# Mutating an antibody Fv against a DUF2087 domain-containing protein

The target was a DUF2087 domain-containing protein from Fusibacter ferrireducens.

Target sequence: MQQGIERFLDEEGKLKLWPAKKAVQEQIYAHLAQKFTPGRDYTEHEVNAILASWHTFGDLFLLRRGLIESGWLLRERNGSRYWRNPERNEEQA

Starting Fv, numbered sequentially along each chain: VH: EVQLVESGGGVVQPGGSLRLSCAVSGFTISRYTIHWVRQAPGKGLDWVSLISSYEGYTYYADSVKGRFTISRDSSKNSLYLQMNSLRTEDTALYYCAKVQSSKSSPSGVGLDIWGQGTMVTVSS VL: DIQMTQSPSSLSASVGDRVTITCRASQSLNGVLNWYQQKPGKAPKLLIYVDTFLESGVPSRFSGSGSGTDFTLTISSLQPEDFATYYCQQLSESSGTFGPGTKVDIK

The predicted pose of the binder on its target:
Amino acid sequence: MQQGIERFLDEEGKLKLWPAKKAVQEQIYAHLAQKFTPGRDYTEHEVNAILASWHTFGDLFLLRRGLIESGWLLRERNGSRYWRNPERNEEQA
Amino acid sequence: EVQLVESGGGVVQPGGSLRLSCAVSGFTISRYTIHWVRQAPGKGLDWVSLISSYEGYTYYADSVKGRFTISRDSSKNSLYLQMNSLRTEDTALYYCAKVQSSKSSPSGVGLDIWGQGTMVTVSS
Amino acid sequence: DIQMTQSPSSLSASVGDRVTITCRASQSLNGVLNWYQQKPGKAPKLLIYVDTFLESGVPSRFSGSGSGTDFTLTISSLQPEDFATYYCQQLSESSGTFGPGTKVDIK
């Protein structure tokens, strides 16, 4: 669990609130990226299932878009494959 | 207790306007994605519109684009559907429905809580 | 807009039968597929979400499967309370299109 974002997480580490500040949003994306295993490929269904498991307010599309736009996750243009960005894996270790 | 209560339905002539309301209790409306879904008598479910959670982006079915406007008012914890240029094919029971939330895993984007609906009849 | 179809449009089955309902999207989904049950005079009830997850309180005889453009709802052993109309829904960031429905009747 990342320091500074605990107020946005529930007791199980699931995201329960979305922050207004973009700097805090970036920390949330880093937190969510940790739920994906480096070096593993994911289908879009698997990404959706992971995001469904780690937040409580029913907007996995906001989270998926943010992970892609922030560069924490990468994907094929057609969405057939997702993976953690190896160039960002160490930023939250 | 989570509840959604629709109102504002009625009978209107083609070309007319109505404004539907969905009063929400038990949760803060701006934290969740909310949909309008309609069902003509004896017919299937027809998706109308959504407003996304925190960002408040709005999206519409092609059949209603340019005629309907979804909005919310956080101070009244209410969702609205402004319907203009109504047509006979807009005749339906209109539901508002909330995207699911849960402390148990997994949490998805299905519509888990629905209102009772408000009937809109467009006839000359 | 995504076009959704369901097959069959209706079916008759006996209690205890295995029932399979299919849903096809006109293109690969960039969202999730949900399944709903609706009984006459009632609002729809969520059964399956994010393709395969079972909603709380829904009996385990219901299951969802599929990916891409083809999805299936299965009722492993039909019960008297399962006579209803079933809808799939493709839900994305910008759309929530429903399929036309499959009516399940007892025979």
């Amino acid at each position: 669990m990342q320091q500074g974002i605990e107020r946005f997480l529930d007791e199980e580490g699931k995201l329960k609130l979305w922050p207004a500040k973009k700097a805090v949003q970036e920390q949330i994306y880093a937190h969510l990226a940790q739920k994906f295993t480096p070096g593993r490929d994911y289908t879009e269904h698997e990404v959706n299932a992971i995001l469904a498991s780690w937040h409580t307010f029913g907007d996995l599309f906001l989270l998926r878009r943010g992970l892609i736009e922030s560069g924490w996750l990468l994907r094929e243009r057609n969405g057939s494959r997702y993976w953690r960005n190896p160039e960002r894996n160490e930023e939250q270790a | 207790e989570v509840q959604l209560v629709e109102s504002g339905g009625g009978v209107v002539q083609p070309g007319g306007s109505l404004r539907l309301s969905c009063a929400v209790s038990g949760f803060t409306i701006s934290r969740y994605t909310i949909h309008w879904v309609r069902q003509a008598p004896g017919k299937g479910l027809d998706w109308v519109s959504l407003i996304s959670s925190y960002e408040g982006y709005t999206y519409y079915a092609d059949s209603v684009k340019g005629r309907f406007t979804i909005s919310r008012d956080s101070s009244k914890n209410s969702l609205y559907l402004q319907m203009n240029s109504l047509r006979t094919e807009d005749t339906a029971l209109y539901y508002c429905a909330k995207v699911q939330s849960s402390k148990s895993s997994p949490s998805g984007v299905g519509l888990d809580i629905w209102g009772q609906g408000t009937m809109v009849t467009v006839s000359s | 807009d995504i076009q959704m179809t369901q097959s069959p449009s209706s079916l008759s089955a006996s209690v205890g039968d295995r029932v399979t309902i299919t849903c096809r999207a006109s293109q690969s989904l960039n969202g999730v597929l949900n399944w709903y049950q609706q009984k006459p005079g009632k609002a729809p009830k969520l059964l399956i979400y994010v393709d395969t997850f079972l909603e709380s309180g829904v009996p385990s005889r219901f299951s969802g499967s599929g990916s891409g453009t083809d999805f299936t709802l299965t009722i492993s052993s039909l019960q008297p309370e399962d006579f209803a109309t079933y809808y799939c829904q493709q839900l994305s960031e910008s759309s929530g299109t429903f399929g036309p429905g499959t009516k399940v009747d007892i025979k």

All structures and binding effects described here were computed by a structure prediction model, and none was measured in a laboratory.

## VL Glu93→Trp

VL Glu93, in CDR-L3, lay against the target's Phe61 and formed a salt bridge with its Arg65. Mutating it to tryptophan produced a large predicted loss. The model could no longer place the Fv reliably. Tryptophan cannot pair with arginine as a carboxylate does, and its bulky ring may also have crowded the site.

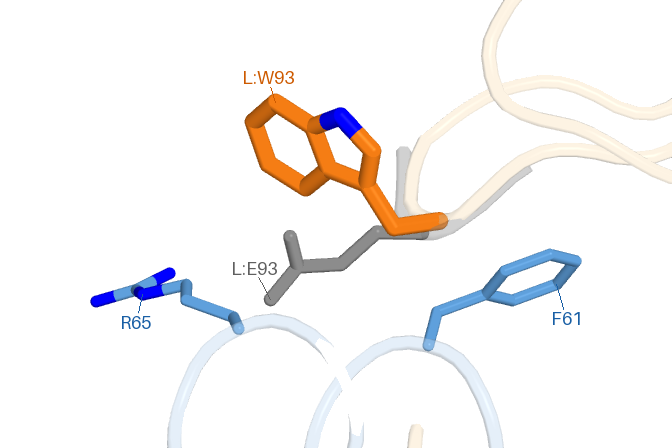
VL Glu93→Trp is shown beside Phe61 and Arg65, with the old side chain gray, the new one orange and target residues blue. Only one of the repeated predictions is pictured each time, with dashes for its possible hydrogen bonds; the description keeps to bonds found in a majority of the models.

## VH Tyr32→Asp

The ring of VH Tyr32, in CDR-H1, rested on the target's loop residue Phe57. With aspartate there, predicted affinity was essentially unchanged, and the starting design remained the incumbent. Asp32 made no consistent contact with the target, which suggests that the aromatic pairing had contributed little.

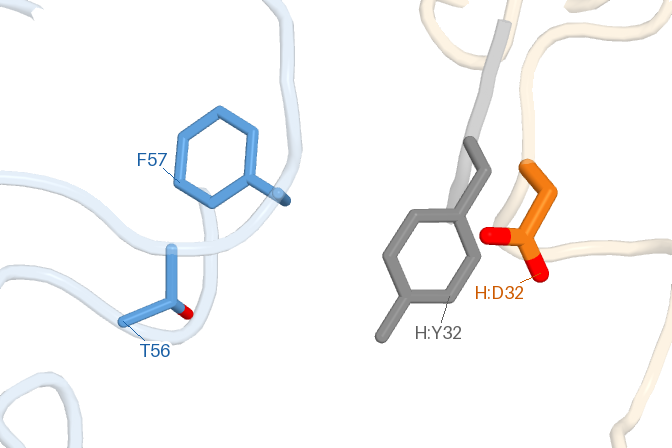
VH Tyr32→Asp is shown with the target's Thr56 and Phe57.

## VL Gly31→Asp

VL Gly31, in CDR-L1, only grazed the target's Glu44, Asn48 and Phe61. Aspartate lowered predicted affinity, and the modelled binding mode became uncertain. A side chain may have had little room here, and a negative one could also have been repelled by Glu44.

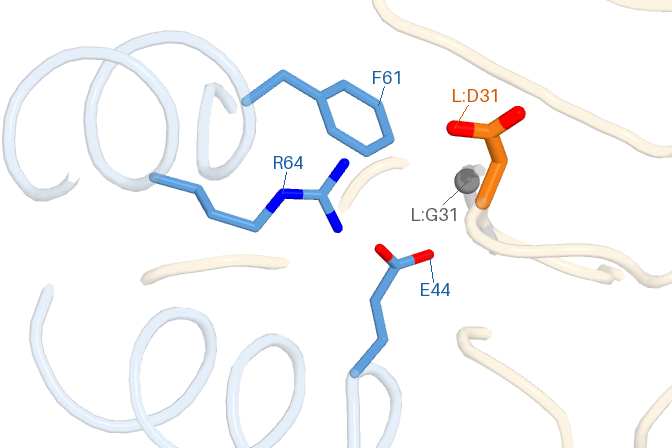
VL Gly31→Asp is overlaid on the earlier design's pose, near the target's Glu44, Phe61 and Arg64.

## VH Pro106→Ser

VH Pro106, in CDR-H3, sat against Ala52 on a target helix. The serine candidate showed a predicted loss and had no dependable docked arrangement. Proline offers a small nonpolar surface and restricts the backbone, so serine probably weakened both the fit to the alanine and the shape of the loop.

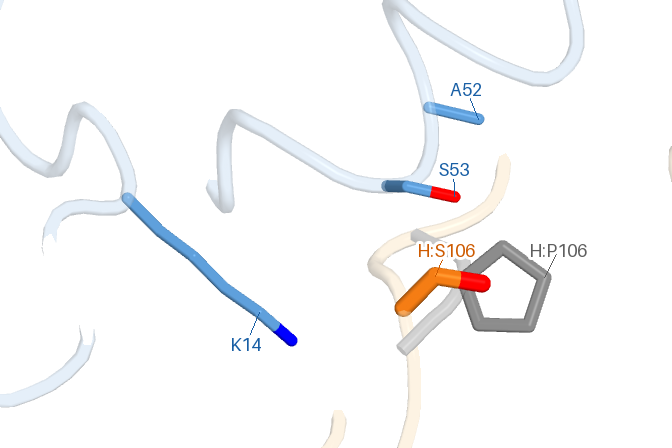
VH Pro106→Ser is shown with the target's Lys14, Ala52 and Ser53.

## VL Asn30→Gly

VL Asn30, in CDR-L1, hydrogen-bonded through its backbone to the target's Arg64. Replacing it with glycine brought a predicted gain, and this candidate became the incumbent.

The bond survived, as it needed no side chain. Elsewhere, VH Ser107 gained a hydrogen bond to the backbone of the target's Thr56, while VH Tyr32 left the target's Phe57. Glycine can adopt backbone angles that strain other residues, which may have let the loop settle more comfortably.

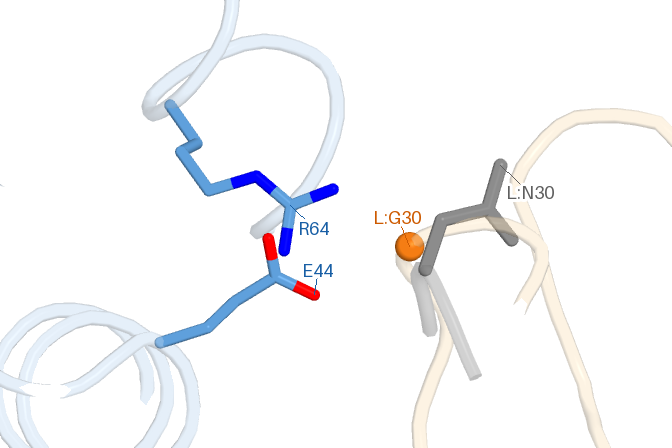
VL Asn30→Gly is shown with the target's Glu44 and Arg64.

## VH Gly108→Arg

VH Gly108, in CDR-H3, made only faint contact with the target's Gly58. Predicted affinity was much lower with arginine, and the model found no trustworthy placement for the Fv. The long, charged side chain may have disrupted a turn that depended on glycine, although no modelled contact confirmed this.

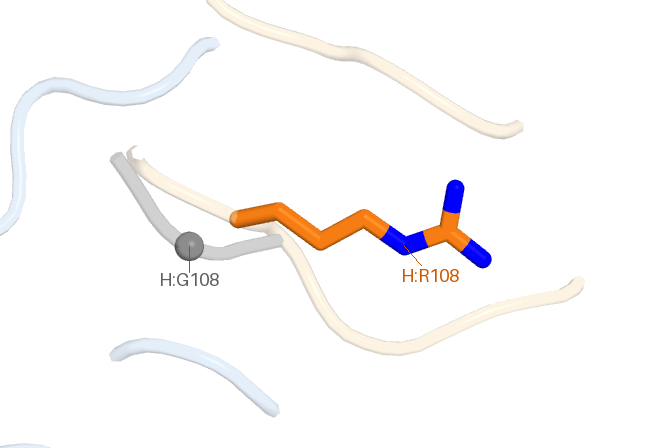
VH Gly108→Arg is shown with no target residue near enough to be drawn.

## VL Ser92→Pro

VL Ser92, in CDR-L3, brushed the target's Phe61. Proline in its place gave a predicted loss. The light contact persisted, so the contacts did not explain the result. Proline's fixed geometry and missing backbone NH may have disturbed the neighboring VL Leu91 and Glu93.

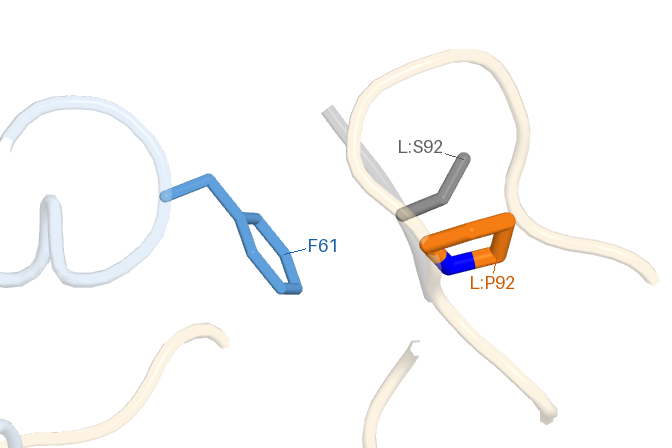
VL Ser92→Pro is shown with the target's Phe61.

## VL Gly30→Ser

The incumbent's VL Gly30 held the backbone hydrogen bond to the target's Arg64. When it was mutated to serine, predicted affinity fell, so glycine stayed.

Ser30 kept the bond, and VH Ser105 gained contact with the target's Lys14. Since asparagine, glycine and serine all bonded to Arg64, that interaction could not account for their order. Glycine's advantage more likely came from its backbone freedom or its lack of a side chain.

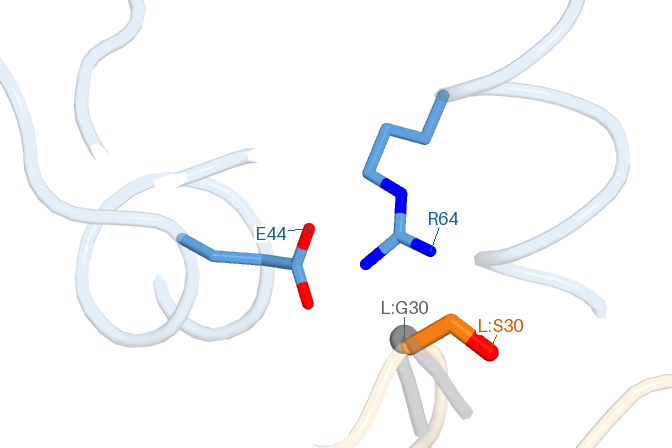
VL Gly30→Ser is shown with the target's Glu44 and Arg64.

## VH Ser105→Pro

VH Ser105, in CDR-H3, lay just within reach of the target's Lys14. Predicted affinity was higher with proline, and the mutation joined VL Gly30 in a new incumbent.

Pro105 nestled against the target's Lys14 and Ser53. VH Tyr32 and Tyr54 both gained contact with the target's Phe57, and VH Glu55 replaced Tyr54 against its Leu62. The proline ring probably added useful surface while, together with VH Pro106, stiffening the loop in a suitable shape.

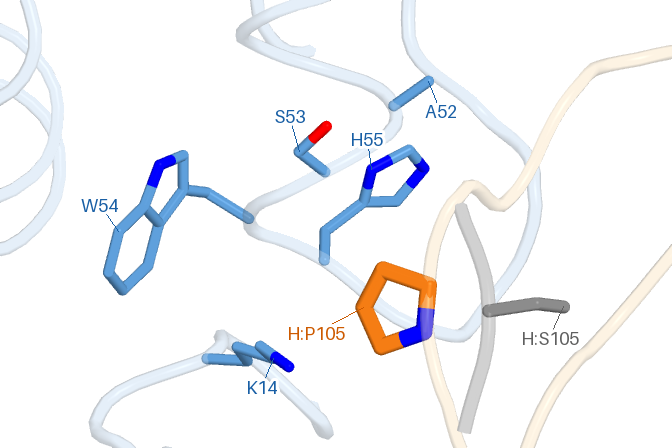
VH Ser105→Pro is shown with the target's Lys14, Ala52, Ser53, Trp54 and His55.

## VH Tyr57→Arg

VH Tyr57, in CDR-H2, had marginal contact with the target's Arg65. A large predicted loss followed its mutation to arginine.

The new positive charge lay close to Arg65, and repulsion probably shifted the Fv. VH Ser53 lost its hydrogen bond to the target's Asp59, and VH Tyr32 and Tyr54 came off the target's Phe57, with Tyr54 meeting its Leu62 instead.

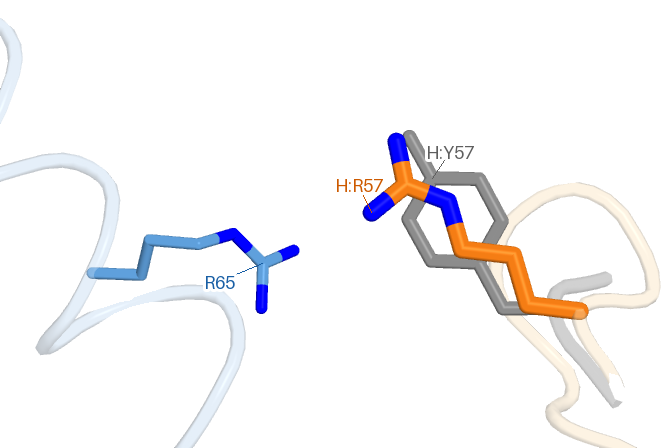
VH Tyr57→Arg is shown with the target's Arg65.

## VL Glu93→Asp

In the incumbent, VL Glu93 leaned on the target's Phe61 and Arg65 and formed a salt bridge with the latter. Shortening it to aspartate lowered predicted affinity.

Asp93 kept the salt bridge and the Phe61 contact but no longer lay along Arg65. Taken with the tryptophan candidate, this suggests that the position needed both a negative charge and glutamate's reach.

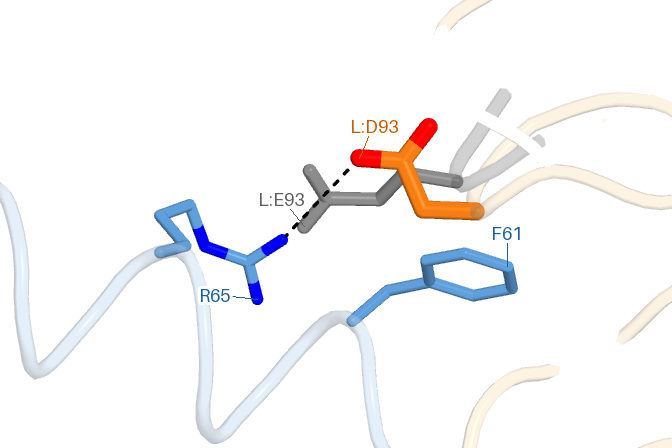
VL Glu93→Asp is shown with the target's Phe61 and Arg65.

## VL Leu91→Met

VL Leu91, in CDR-L3, pressed against the target's Phe61. Methionine made no appreciable difference to predicted affinity and was not carried forward. Met91 only skimmed the ring, but its similar size and nonpolar character may have filled the space adequately.

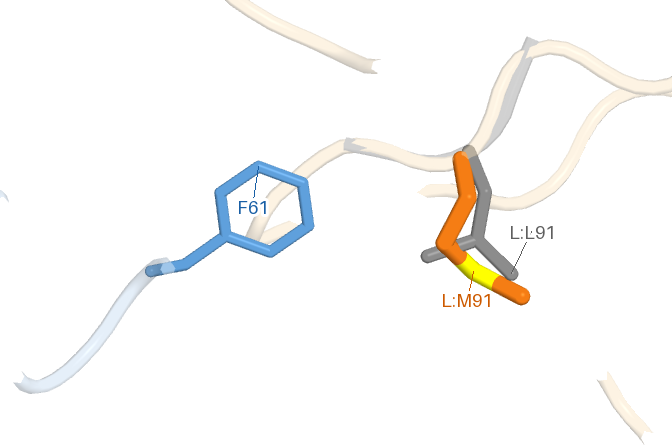
VL Leu91→Met is shown with the target's Phe61.

## VH Ser102→Gly

VH Ser102, in CDR-H3, shared a main-chain hydrogen bond with the target's Thr56. The glycine candidate came out as a predicted loss.

The bond remained, and VH Tyr54 took the place of VH Glu55 against the target's Leu62. Neither observation clearly explained the outcome. Glycine may have made this stretch more mobile and thus costlier to order on binding.

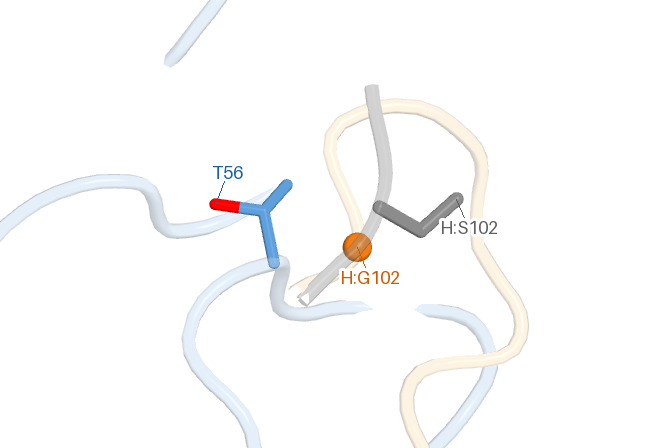
VH Ser102→Gly is shown with the target's Thr56.

## VH Val109→Gly

VH Val109, in CDR-H3, rested against Leu60 and Phe61 on a target helix. Removing its side chain yielded a predicted gain, and the candidate became the incumbent, retaining VL Gly30 and VH Pro105.

Gly109 merely grazed the target's Gly58. VH Val99 lost contact with that residue, while VH Ser101 gained contact with the target's Phe57. The branched valine may have been straining the loop or holding it off the surface, at a cost greater than its hydrophobic contacts repaid.

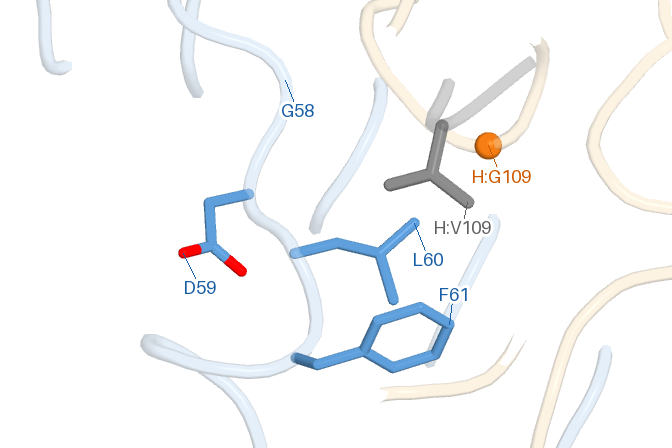
VH Val109→Gly is shown with the target's Gly58, Asp59, Leu60 and Phe61.

## VH Tyr57→Arg on the Gly109 background

In the new incumbent, VH Tyr57 still only brushed the target's Arg65. Arginine here again left predicted affinity much lower.

The like charges were once more close together. VH Tyr54 gained contact with Arg65 but lost both its packing and its hydrogen bond with the target's Trp18, and VH Ser53 fitted less closely against the target's Asp59. Seeing this on both backgrounds strengthened the case for repulsion.

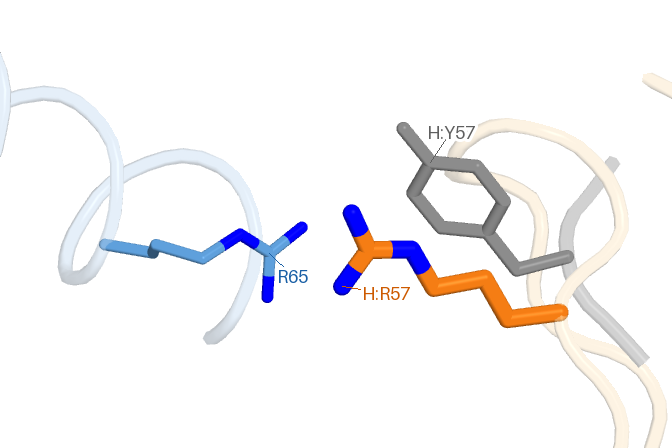
VH Tyr57→Arg on the Gly109 background is shown with the target's Arg65.

## VH Arg31→Asn

VH Arg31, in CDR-H1, lay across the target's loop residue Leu17. Asparagine produced a predicted loss.

Asn31 had no lasting target contact, and VH Tyr54 lost its hydrogen bond to the backbone of the target's Trp18. Arginine's long aliphatic stem can cover a leucine, and asparagine was probably too short and polar to do so.

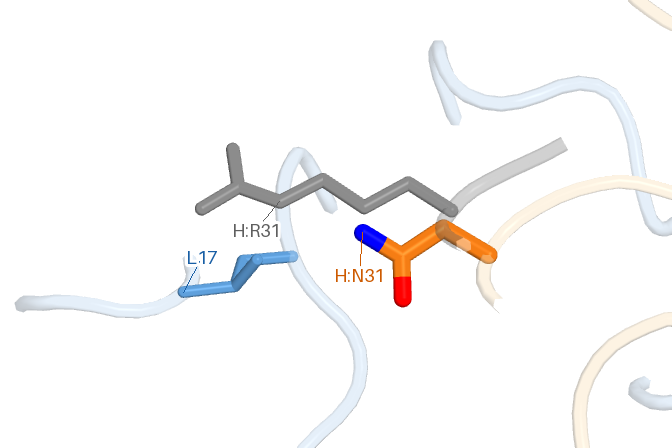
VH Arg31→Asn is shown with the target's Leu17.

## VH Tyr54→Phe

VH Tyr54, in CDR-H2, sat among the target's Trp18, Phe57 and Leu62 and hydrogen-bonded to the Trp18 backbone. With phenylalanine, predicted affinity held about level, and the incumbent kept its tyrosine.

Phe54 lacked the hydrogen bond but preserved the ring contacts and added the target's Leu17. Either the hydroxyl mattered little or the extra nonpolar contact made up for it.

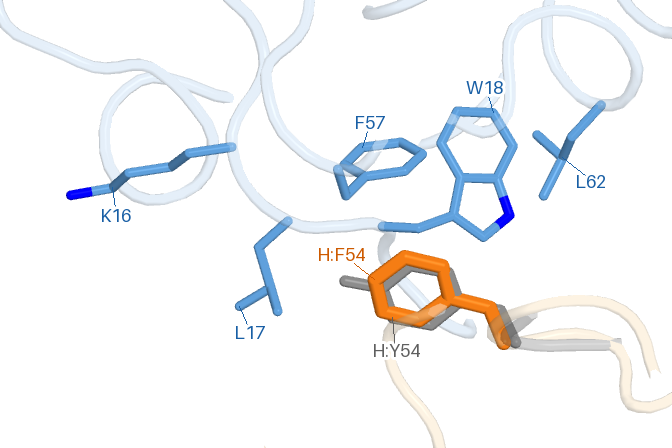
VH Tyr54→Phe is shown with the target's Lys16, Leu17, Trp18, Phe57 and Leu62.

## VL Leu91→Ser

VL Leu91 still bore against the target's Phe61. Mutating it to serine caused a large predicted loss.

Ser91 scarcely reached the ring. VH Ser53 also lost packing with the target's Asp59, and VH Tyr54 lost its hold on the target's Trp18. Methionine had been tolerated despite similarly light contact with Phe61, so nonpolar bulk here probably mattered for supporting the wider binding surface.

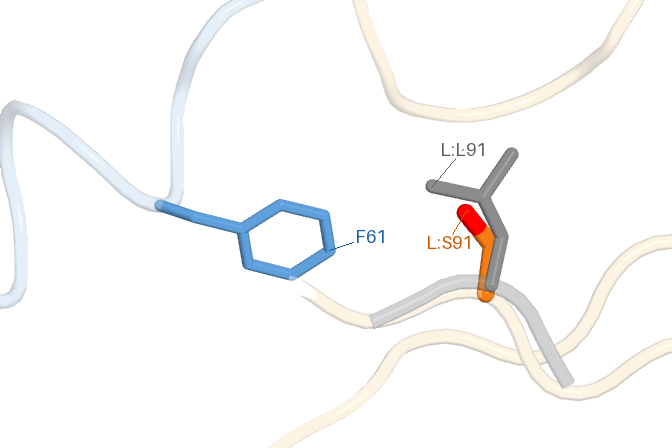
VL Leu91→Ser is shown with the target's Phe61.

## The final design

The best design combined VL Asn30→Gly with VH Ser105→Pro/Val109→Gly. Its predicted affinity was far higher than that of the start, and its interface was modelled with confidence.

Final sequence: VH: EVQLVESGGGVVQPGGSLRLSCAVSGFTISRYTIHWVRQAPGKGLDWVSLISSYEGYTYYADSVKGRFTISRDSSKNSLYLQMNSLRTEDTALYYCAKVQSSKSPPSGGGLDIWGQGTMVTVSS VL: DIQMTQSPSSLSASVGDRVTITCRASQSLGGVLNWYQQKPGKAPKLLIYVDTFLESGVPSRFSGSGSGTDFTLTISSLQPEDFATYYCQQLSESSGTFGPGTKVDIK

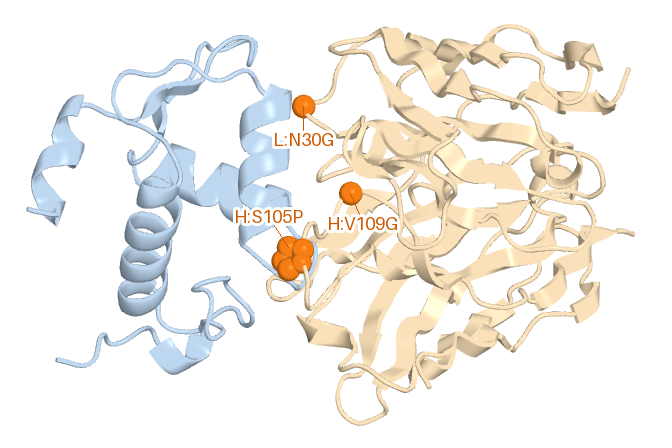
The final complex is shown with the target pale blue, the binder pale orange and the side chains that differ from the start as orange spheres.

## What the predictions favored

On the target helix bearing Phe61 and Arg65, the predictions favored a sizable nonpolar residue at VL 91, leucine or methionine, and glutamate at VL 93. VH Glu55 also formed a salt bridge with Arg65, while a positive charge nearby at VH 57 was strongly disfavored.

The target's hydrophobic patch of Leu17, Trp18, Phe57 and Leu62 suited an aromatic ring at VH 54 and the long arginine at VH 31. VH Tyr32 appeared dispensable. The hydrogen bonds from VH Ser53 to the target's Asp59 and from VL Asp51 to its His45 were not tested by mutation.

CDR-H3 read the target's backbone at Ala52, His55 and Thr56 through VH Ser102 and Ser107. The predictions favored keeping serine at VH 102, with prolines at VH 105 and 106 and glycines at VH 108 and 109. In CDR-L1, they favored glycines at VL 30 and 31, near the target's Glu44 and Arg64. They argued against the side chains tried at these glycine sites, proline at VL 92, serine at VL 91, and tryptophan or aspartate at VL 93.